Q: The target is alanine racemase from Faecalibacterium, possibly just one domain of it: MGSVLQVIGIMPLKKNVPHPRTADWKLKTCPECGRECWYQTNNAKLVLRVNPDMKFVCSECALKAGRN

The starting nanobody, numbered sequentially along the chain, is: QVQLQESGGGLVQAGGSLRLSCAASGGTSSIGLMGWFRQAPGKEREFVAASDLNNNILYYADSVRGRFTISRDNAKNTVYLEMNSLKPEDTAVYYCAAERRSGYYPTSSRKYMFWGQGTQVTVSS

Here is the predicted structure of the unmutated complex.
């Protein structure tokens, strides 16, 4: 199902979650809007092995991507 | 046990919009994956969209990319499918599906333990 599937990882915005919930969360900017968000590094490594073309965006941009 | 109830289906003109809802009830302590499938007459059931609640991942079939949005109520027991720019080929019975565990292959219908009864969406040209 790889190339015929759109896969989007949702990164919590830092303004909504001021502190990382686990040690593997790293700050990253949303590639769509530039706002600071949390990249869940360990989880991302696992899901990227199965979905190598997926992208990660903030929660607000994820809603726009589905609608557009 | 877990019960899923779809609503929001109906007849709509091409280019129009609909919002499907799926409410989960019963012994629902933690659902980790919720998704939508559809089946048109004479065709195999196909994946539409899913939300992996544990890993914060959204999945969309390429055929609905940019037109459909899956979302969830903050209460975590209701998922929505907002369908925009509807086409006649979107005509189908839409099924909500759920699973307690998240993981690989959310596009496979065999992944999901719980299913709704389906709601008809008809898009007229």
């Amino acid at each position: 199902m790889g190339s015929v599937l759109q896969v989007i990882g949702i990164m919590p915005l830092k303004k909504n979650v001021p502190h990382p919930r686990t040690a593997d969360w790293k700050l990253k900017t949303c590639p769509e809007c530039g706002r600071e968000c949390w990249y869940q590094t360990n989880n991302a490594k696992l899901v990227l092995r199965v979905n190598p073309d997926m992208k990660f965006v903030c929660s607000e941009c994820a809603l726009k991507a589905g609608r557009n | 046990q877990v019960q899923l109830q779809e609503s929001g289906g109906g007849l709509v003109q091409a280019g129009g919009s609909l919002r499907l809802s799926c409410a989960a009830s019963g012994g629902t302590s933690s659902i980790g994956l919720m998704g939508w499938f559809r089946q048109a007459p004479g065709k195999e059931r196909e994946f539409v969209a899913a939300s992996d609640l544990n890993n914060n991942i959204l999945y969309y079939a390429d055929s609905v990319r940019g037109r459909f949005t899956i979302s969830r109520d903050n209460a975590k027991n209701t998922v929505y499918l907002e369908m925009n720019s509807l086409k006649p080929e979107d005509t189908a019975v839409y099924y909500c599906a759920a699973e307690r565990r998240s993981g690989y292959y959310p596009t496979s219908s065999r992944k999901y333990m719980f299913w709704g009864q389906g709601t008809q969406v008809t898009v007229s040209s």

A: Every structure and binding outcome here is a computer prediction, with none measured.

Q: The binder's CDR2 residue N55 grazes target N43, and its Y59 rests against target V7. If N55H and Y59S are made, does predicted binding suffer?

A: Yes, severely. No reliable binding pose emerges. Serine may leave V7 uncovered, but either mutation could be responsible. The starting design remains the incumbent.

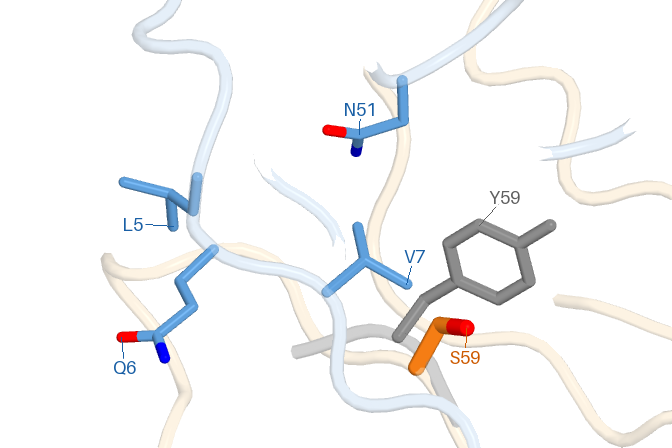
Y59S near target L5, Q6, V7 and N51, with the old side chain gray, the new one orange and target residues blue. Each close-up shows one of several predicted models, with close polar atoms joined by dashes; the description keeps to bonds found in a majority of the models.

Q: The binder's L58, also in CDR2, makes a backbone hydrogen bond with target I8 and contacts I10. If we make L58Y together with N55A, do we lose predicted affinity?

A: Yes, it falls sharply, and the pose becomes uncertain. Tyrosine may be too bulky beside I10, though alanine's part is unresolved. Both are dropped.

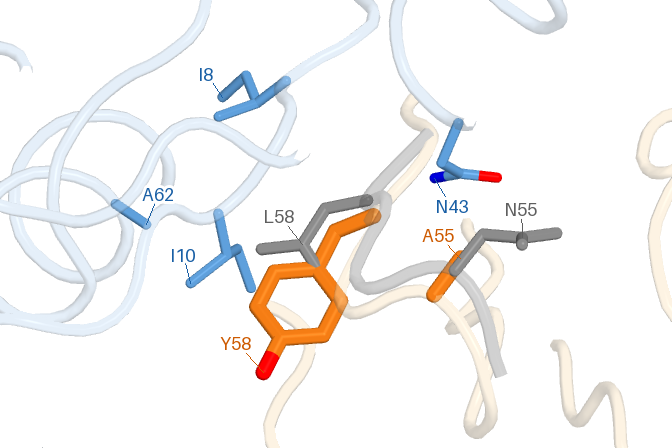
L58Y and N55A overlaid on the incumbent's pose, with target I8, I10 and N43.

Q: The binder's I57 in CDR2 lies against target V47 and M54. Is a variant with I57T and L58F predicted to be a stronger or weaker candidate?

A: Much weaker, it seems, with no dependable pose. A hydroxyl facing hydrophobic residues and a rigid ring replacing leucine are both plausible costs. The incumbent stands.

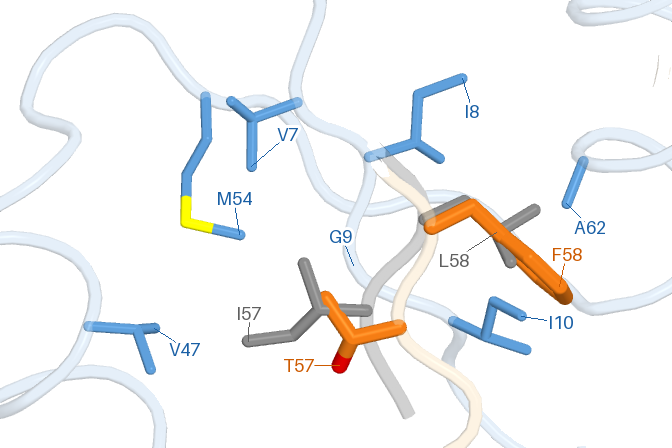
I57T and L58F overlaid on the incumbent's pose, with target I8, I10, V47 and M54.

Q: In CDR3, the binder's Y104 contacts target V50. What's the predicted binding outcome of Y104L combined with I57T?

A: A large reduction, so neither is kept. The complex cannot be placed with confidence. Threonine may again be too polar, but this pair alone cannot establish that.

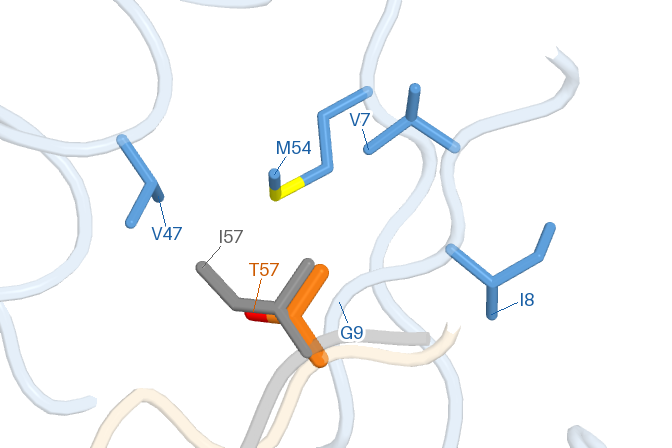
I57T beside target V7, V47 and M54.

Q: The binder's N56 in CDR2 forms a backbone hydrogen bond with target I10, next to N55's light contact with target N43. After N55Y and N56T, does predicted binding go down?

A: Yes, a long way, and no convincing pose remains. Added bulk at 55 or branching near the backbone at 56 might disturb the loop. The design is set aside.

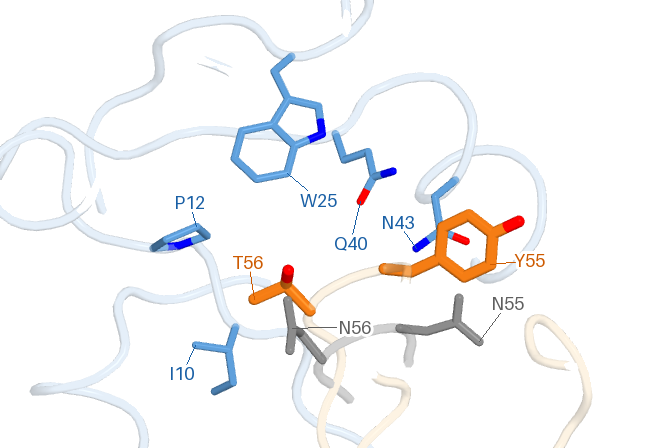
N55Y and N56T with target I10, P12, Q40 and N43.

Q: Suppose Y104L is present alone, replacing the ring against target V50. Is the nanobody expected to become a poorer binder?

A: No, about as good as before, so the incumbent stays. Leucine only brushes V50, suggesting that the ring is dispensable. This also points to I57T as the harmful partner in their earlier pairing.

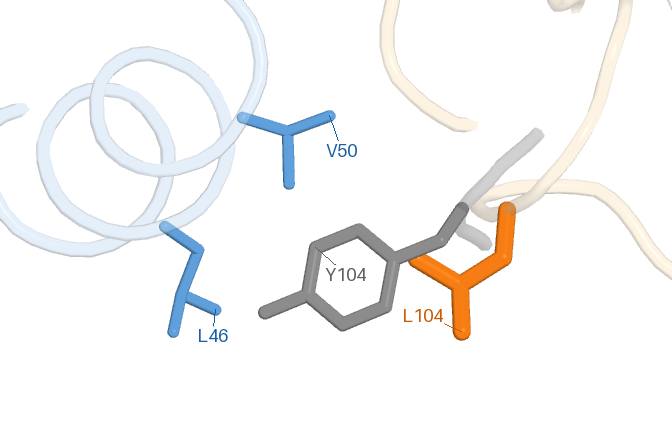
Y104L beside target L46 and V50.

Q: The binder's T107 in CDR3 touches target L5. If T107W is made along with N56F, at the residue bonded to target I10, does modelled binding suffer?

A: No, it holds steady, but in a different pose. F56 meets target R21, while W107 spreads over target L5, V7, V47, V50, N51 and M54. The broad tryptophan contact may offset whatever the rearrangement costs. With no net gain, neither mutation is carried forward.

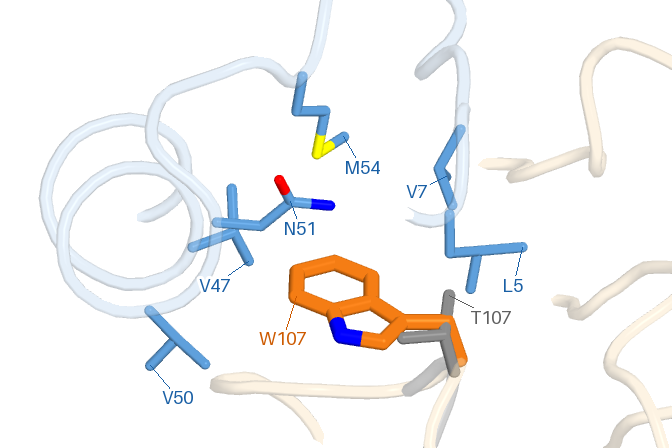
T107W with target L5, V7, V47, V50 and M54, the old binder overlaid on the new pose.

Q: If we make only L58S, at the residue that pairs with target I8 and contacts I10, do we lose predicted affinity?

A: Yes, heavily, and the pose is no longer trustworthy. Serine has the same backbone hydrogen-bonding groups, so the likely loss is leucine's hydrophobic contact, which may hold that backbone in place. L58 stays.

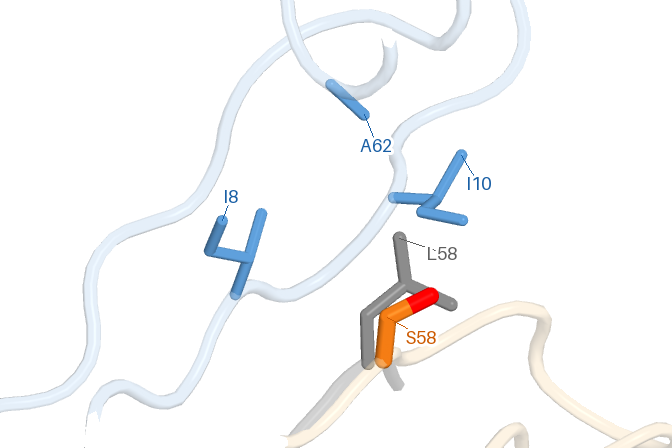
L58S overlaid on the incumbent's pose, with target I8, I10 and A62.

Q: And N55G alone, removing the side chain that grazes target N43? Is that a stronger or weaker candidate in the predictions?

A: Far weaker, it seems, with no well-defined pose. So faint a contact hardly explains this, though glycine may make CDR2 too flexible. The incumbent is unchanged.

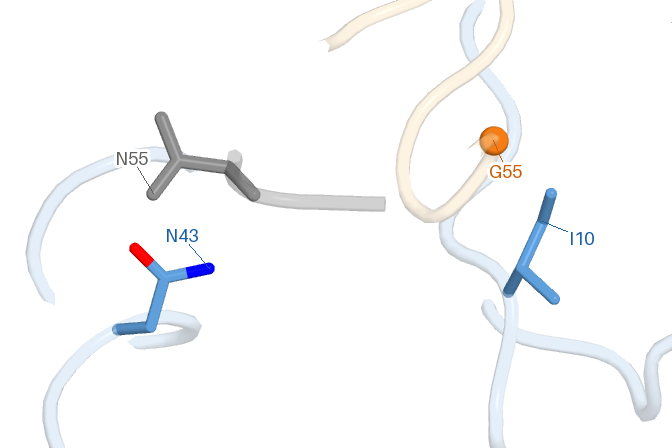
N55G overlaid on the incumbent's pose, with target I10 and N43.

Q: The binder's N54 in CDR2 has no consistent target contact, while its I57 sits on target V47 and M54. What's the predicted outcome of N54T with I57V?

A: An improvement, and this design becomes the incumbent. T54 still makes no lasting contact, V57 keeps both hydrophobic partners, and the binder's N55 now reaches target V47. The loop may seat better, though neither mutation can be credited alone. Valine is shaped like threonine, which supports polarity as the trouble with I57T.

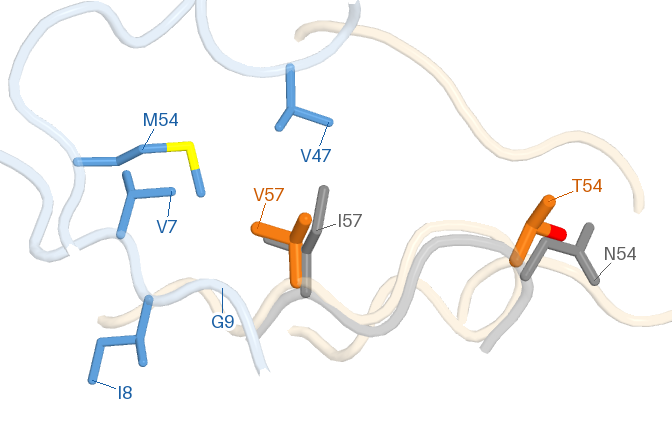
I57V and N54T, with target V7, V47 and M54.

Q: In this incumbent, L58 still pairs with target I8 and touches I10. After L58T, does predicted binding go down?

A: Yes, steeply, leaving no credible pose. Threonine generally suits strands, but like serine it is short and polar, and probably cannot cover I10. It is discarded.

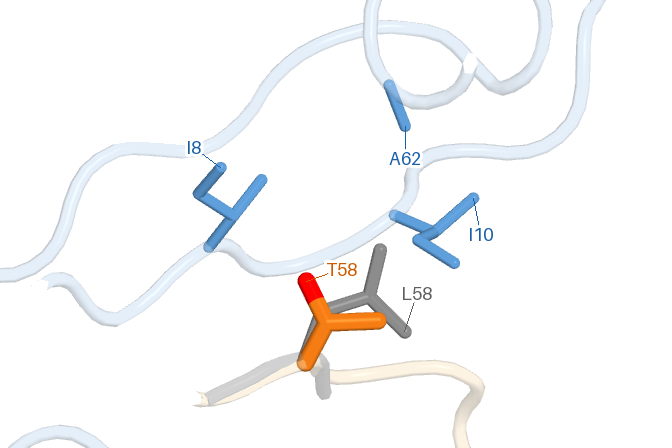
L58T overlaid on the incumbent's pose, with target I8, I10 and A62.

Q: Suppose V57W replaces the valine against target V47 and M54. Do we expect a poorer binder?

A: Yes, a far poorer one, whose placement is uncertain. Being hydrophobic is apparently not enough, since a space that takes valine or isoleucine is probably too tight for tryptophan. V57 stays.

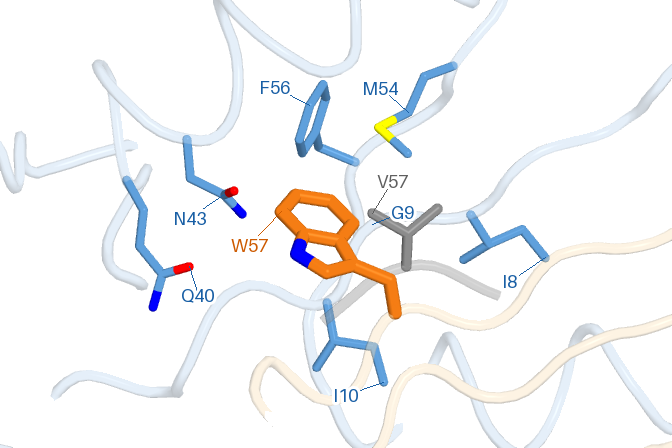
V57W among target I8, G9, I10, Q40 and M54.

Q: The binder's L58 and Y59 lie along target I8, I10 and V7. If L58I and Y59H are made, does predicted binding suffer?

A: Yes, badly, and no firm pose is found. Isoleucine branches closer to the backbone than leucine, and histidine is smaller and more polar than tyrosine. Either could spoil the fit, and both are dropped.

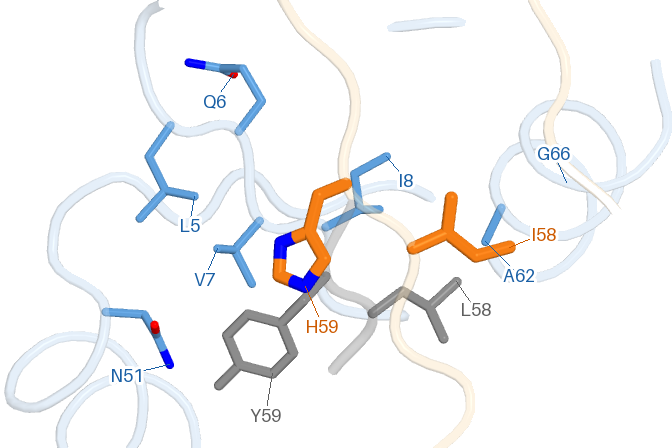
L58I and Y59H with target Q6, V7, I8 and A62.

Q: The binder's Y104 still rests on target V50. If we make Y104L now, alongside T54 and V57, do we lose predicted affinity?

A: No, we gain it, and this is the new incumbent. Leucine now sits properly against V50, although a backbone hydrogen bond between binder N55 and target N43 disappears. The same mutation was neutral earlier, so the CDR2 changes may position the binder to make better use of it.

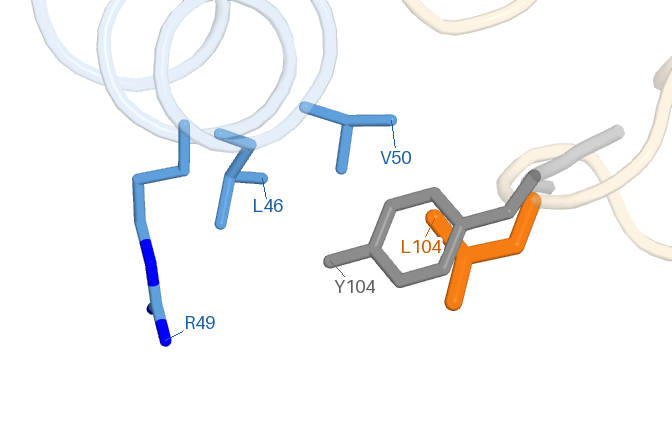
Y104L beside target L46, R49 and V50.

Q: Here the binder's N56 hydrogen-bonds to target Q40 as well as I10, and L58 keeps its contacts with target I8 and I10. Is N56L with L58M a stronger or weaker predicted candidate?

A: Much weaker, it seems, and without a reliable pose. Leucine's side chain cannot hydrogen-bond, and flexible methionine may fill position 58 less snugly. Their effects cannot be separated, and the incumbent holds.

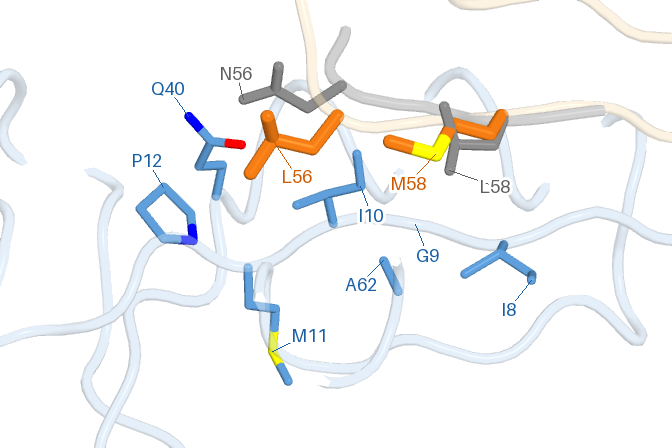
N56L and L58M overlaid on the incumbent's pose, with target I8, I10 and Q40.

Q: The binder's Y59 contacts target V7, and its L104 contacts target V50. What's the predicted outcome of Y59F with L104A?

A: A reduction, so both are left behind. F59 touches target L5 as well as V7, but A104 has no regular contact. Binder N55 regains its backbone bond to target N43, while binder N56 loses its bond to target Q40. Uncovering V50 is a plausible cause, though Y59F may contribute.

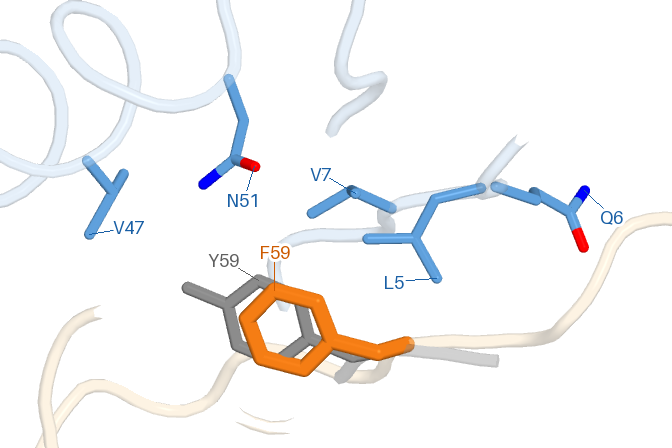
Y59F near target L5, Q6, V7 and V47.

Q: The binder's N55 now lies against target V47. After N55L, does predicted binding go down?

A: No, it goes up, and the mutation is kept. L55 contacts both N43 and V47 on the target's helix. Binder N56 adds a hydrogen bond to the backbone of target I10, while binder N84 loses one to target G66. Leucine is close to asparagine in size and probably suits the nonpolar V47 better.

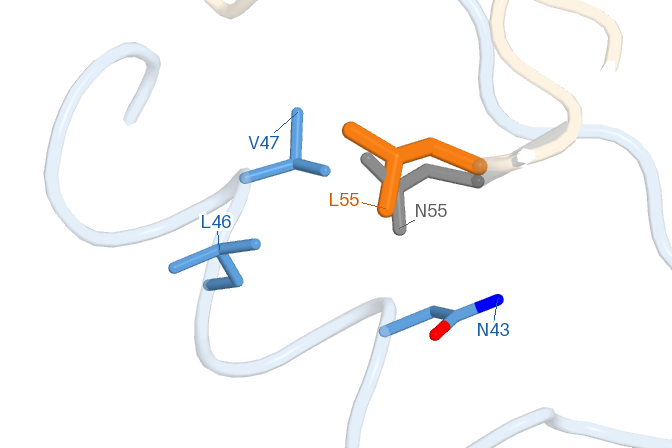
N55L against target N43, L46 and V47.

Q: Which design is best overall?

A: This last one, carrying N54T, N55L, I57V and Y104L. It has a confident pose and is predicted to bind far better than the start. Its sequence is: QVQLQESGGGLVQAGGSLRLSCAASGGTSSIGLMGWFRQAPGKEREFVAASDLTLNVLYYADSVRGRFTISRDNAKNTVYLEMNSLKPEDTAVYYCAAERRSGLYPTSSRKYMFWGQGTQVTVSS

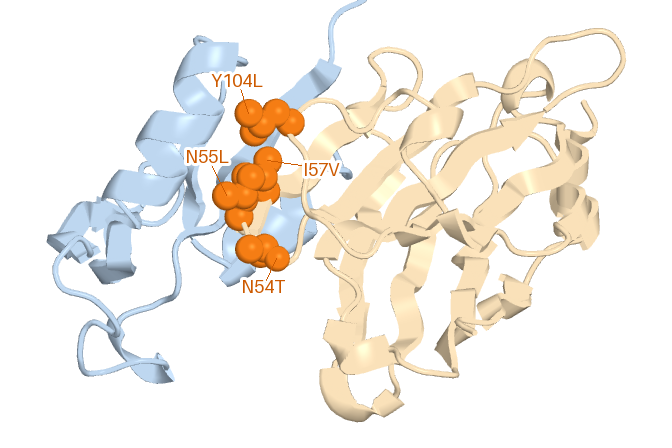
The final complex, with the target pale blue, the binder pale orange and the changed side chains as orange spheres.

Q: What does this target want from a binder?

A: The predictions favor a binder that runs alongside the target's strand, with backbone hydrogen bonds from binder N56, L58, Y60 and D62 to target I10, I8, Q6 and V4. Leucine looks especially important at 58, since every design replacing it fares far worse, although only serine and threonine are tested alone. Asparagine at 56 adds a bond to target Q40, and tyrosine at 59 covers target V7.

Against the target's helical surface, they favor moderate aliphatic side chains: leucine at 55 for N43 and V47, valine at 57 for V47 and M54, and leucine at 104 for V47 and V50. Threonine at 54 accompanies valine at 57, with its own contribution unknown. Binder F47 and T107 cover target L5. Binder T69 touches target L63, and binder E82 forms a salt bridge with target R67, though neither framework contact is tested.

The predictions argue against glycine at 55, polar or very bulky residues at 57, and small polar residues at 58. With less certainty, because they come only in pairs, they also discourage serine or histidine at 59 and alanine at 104.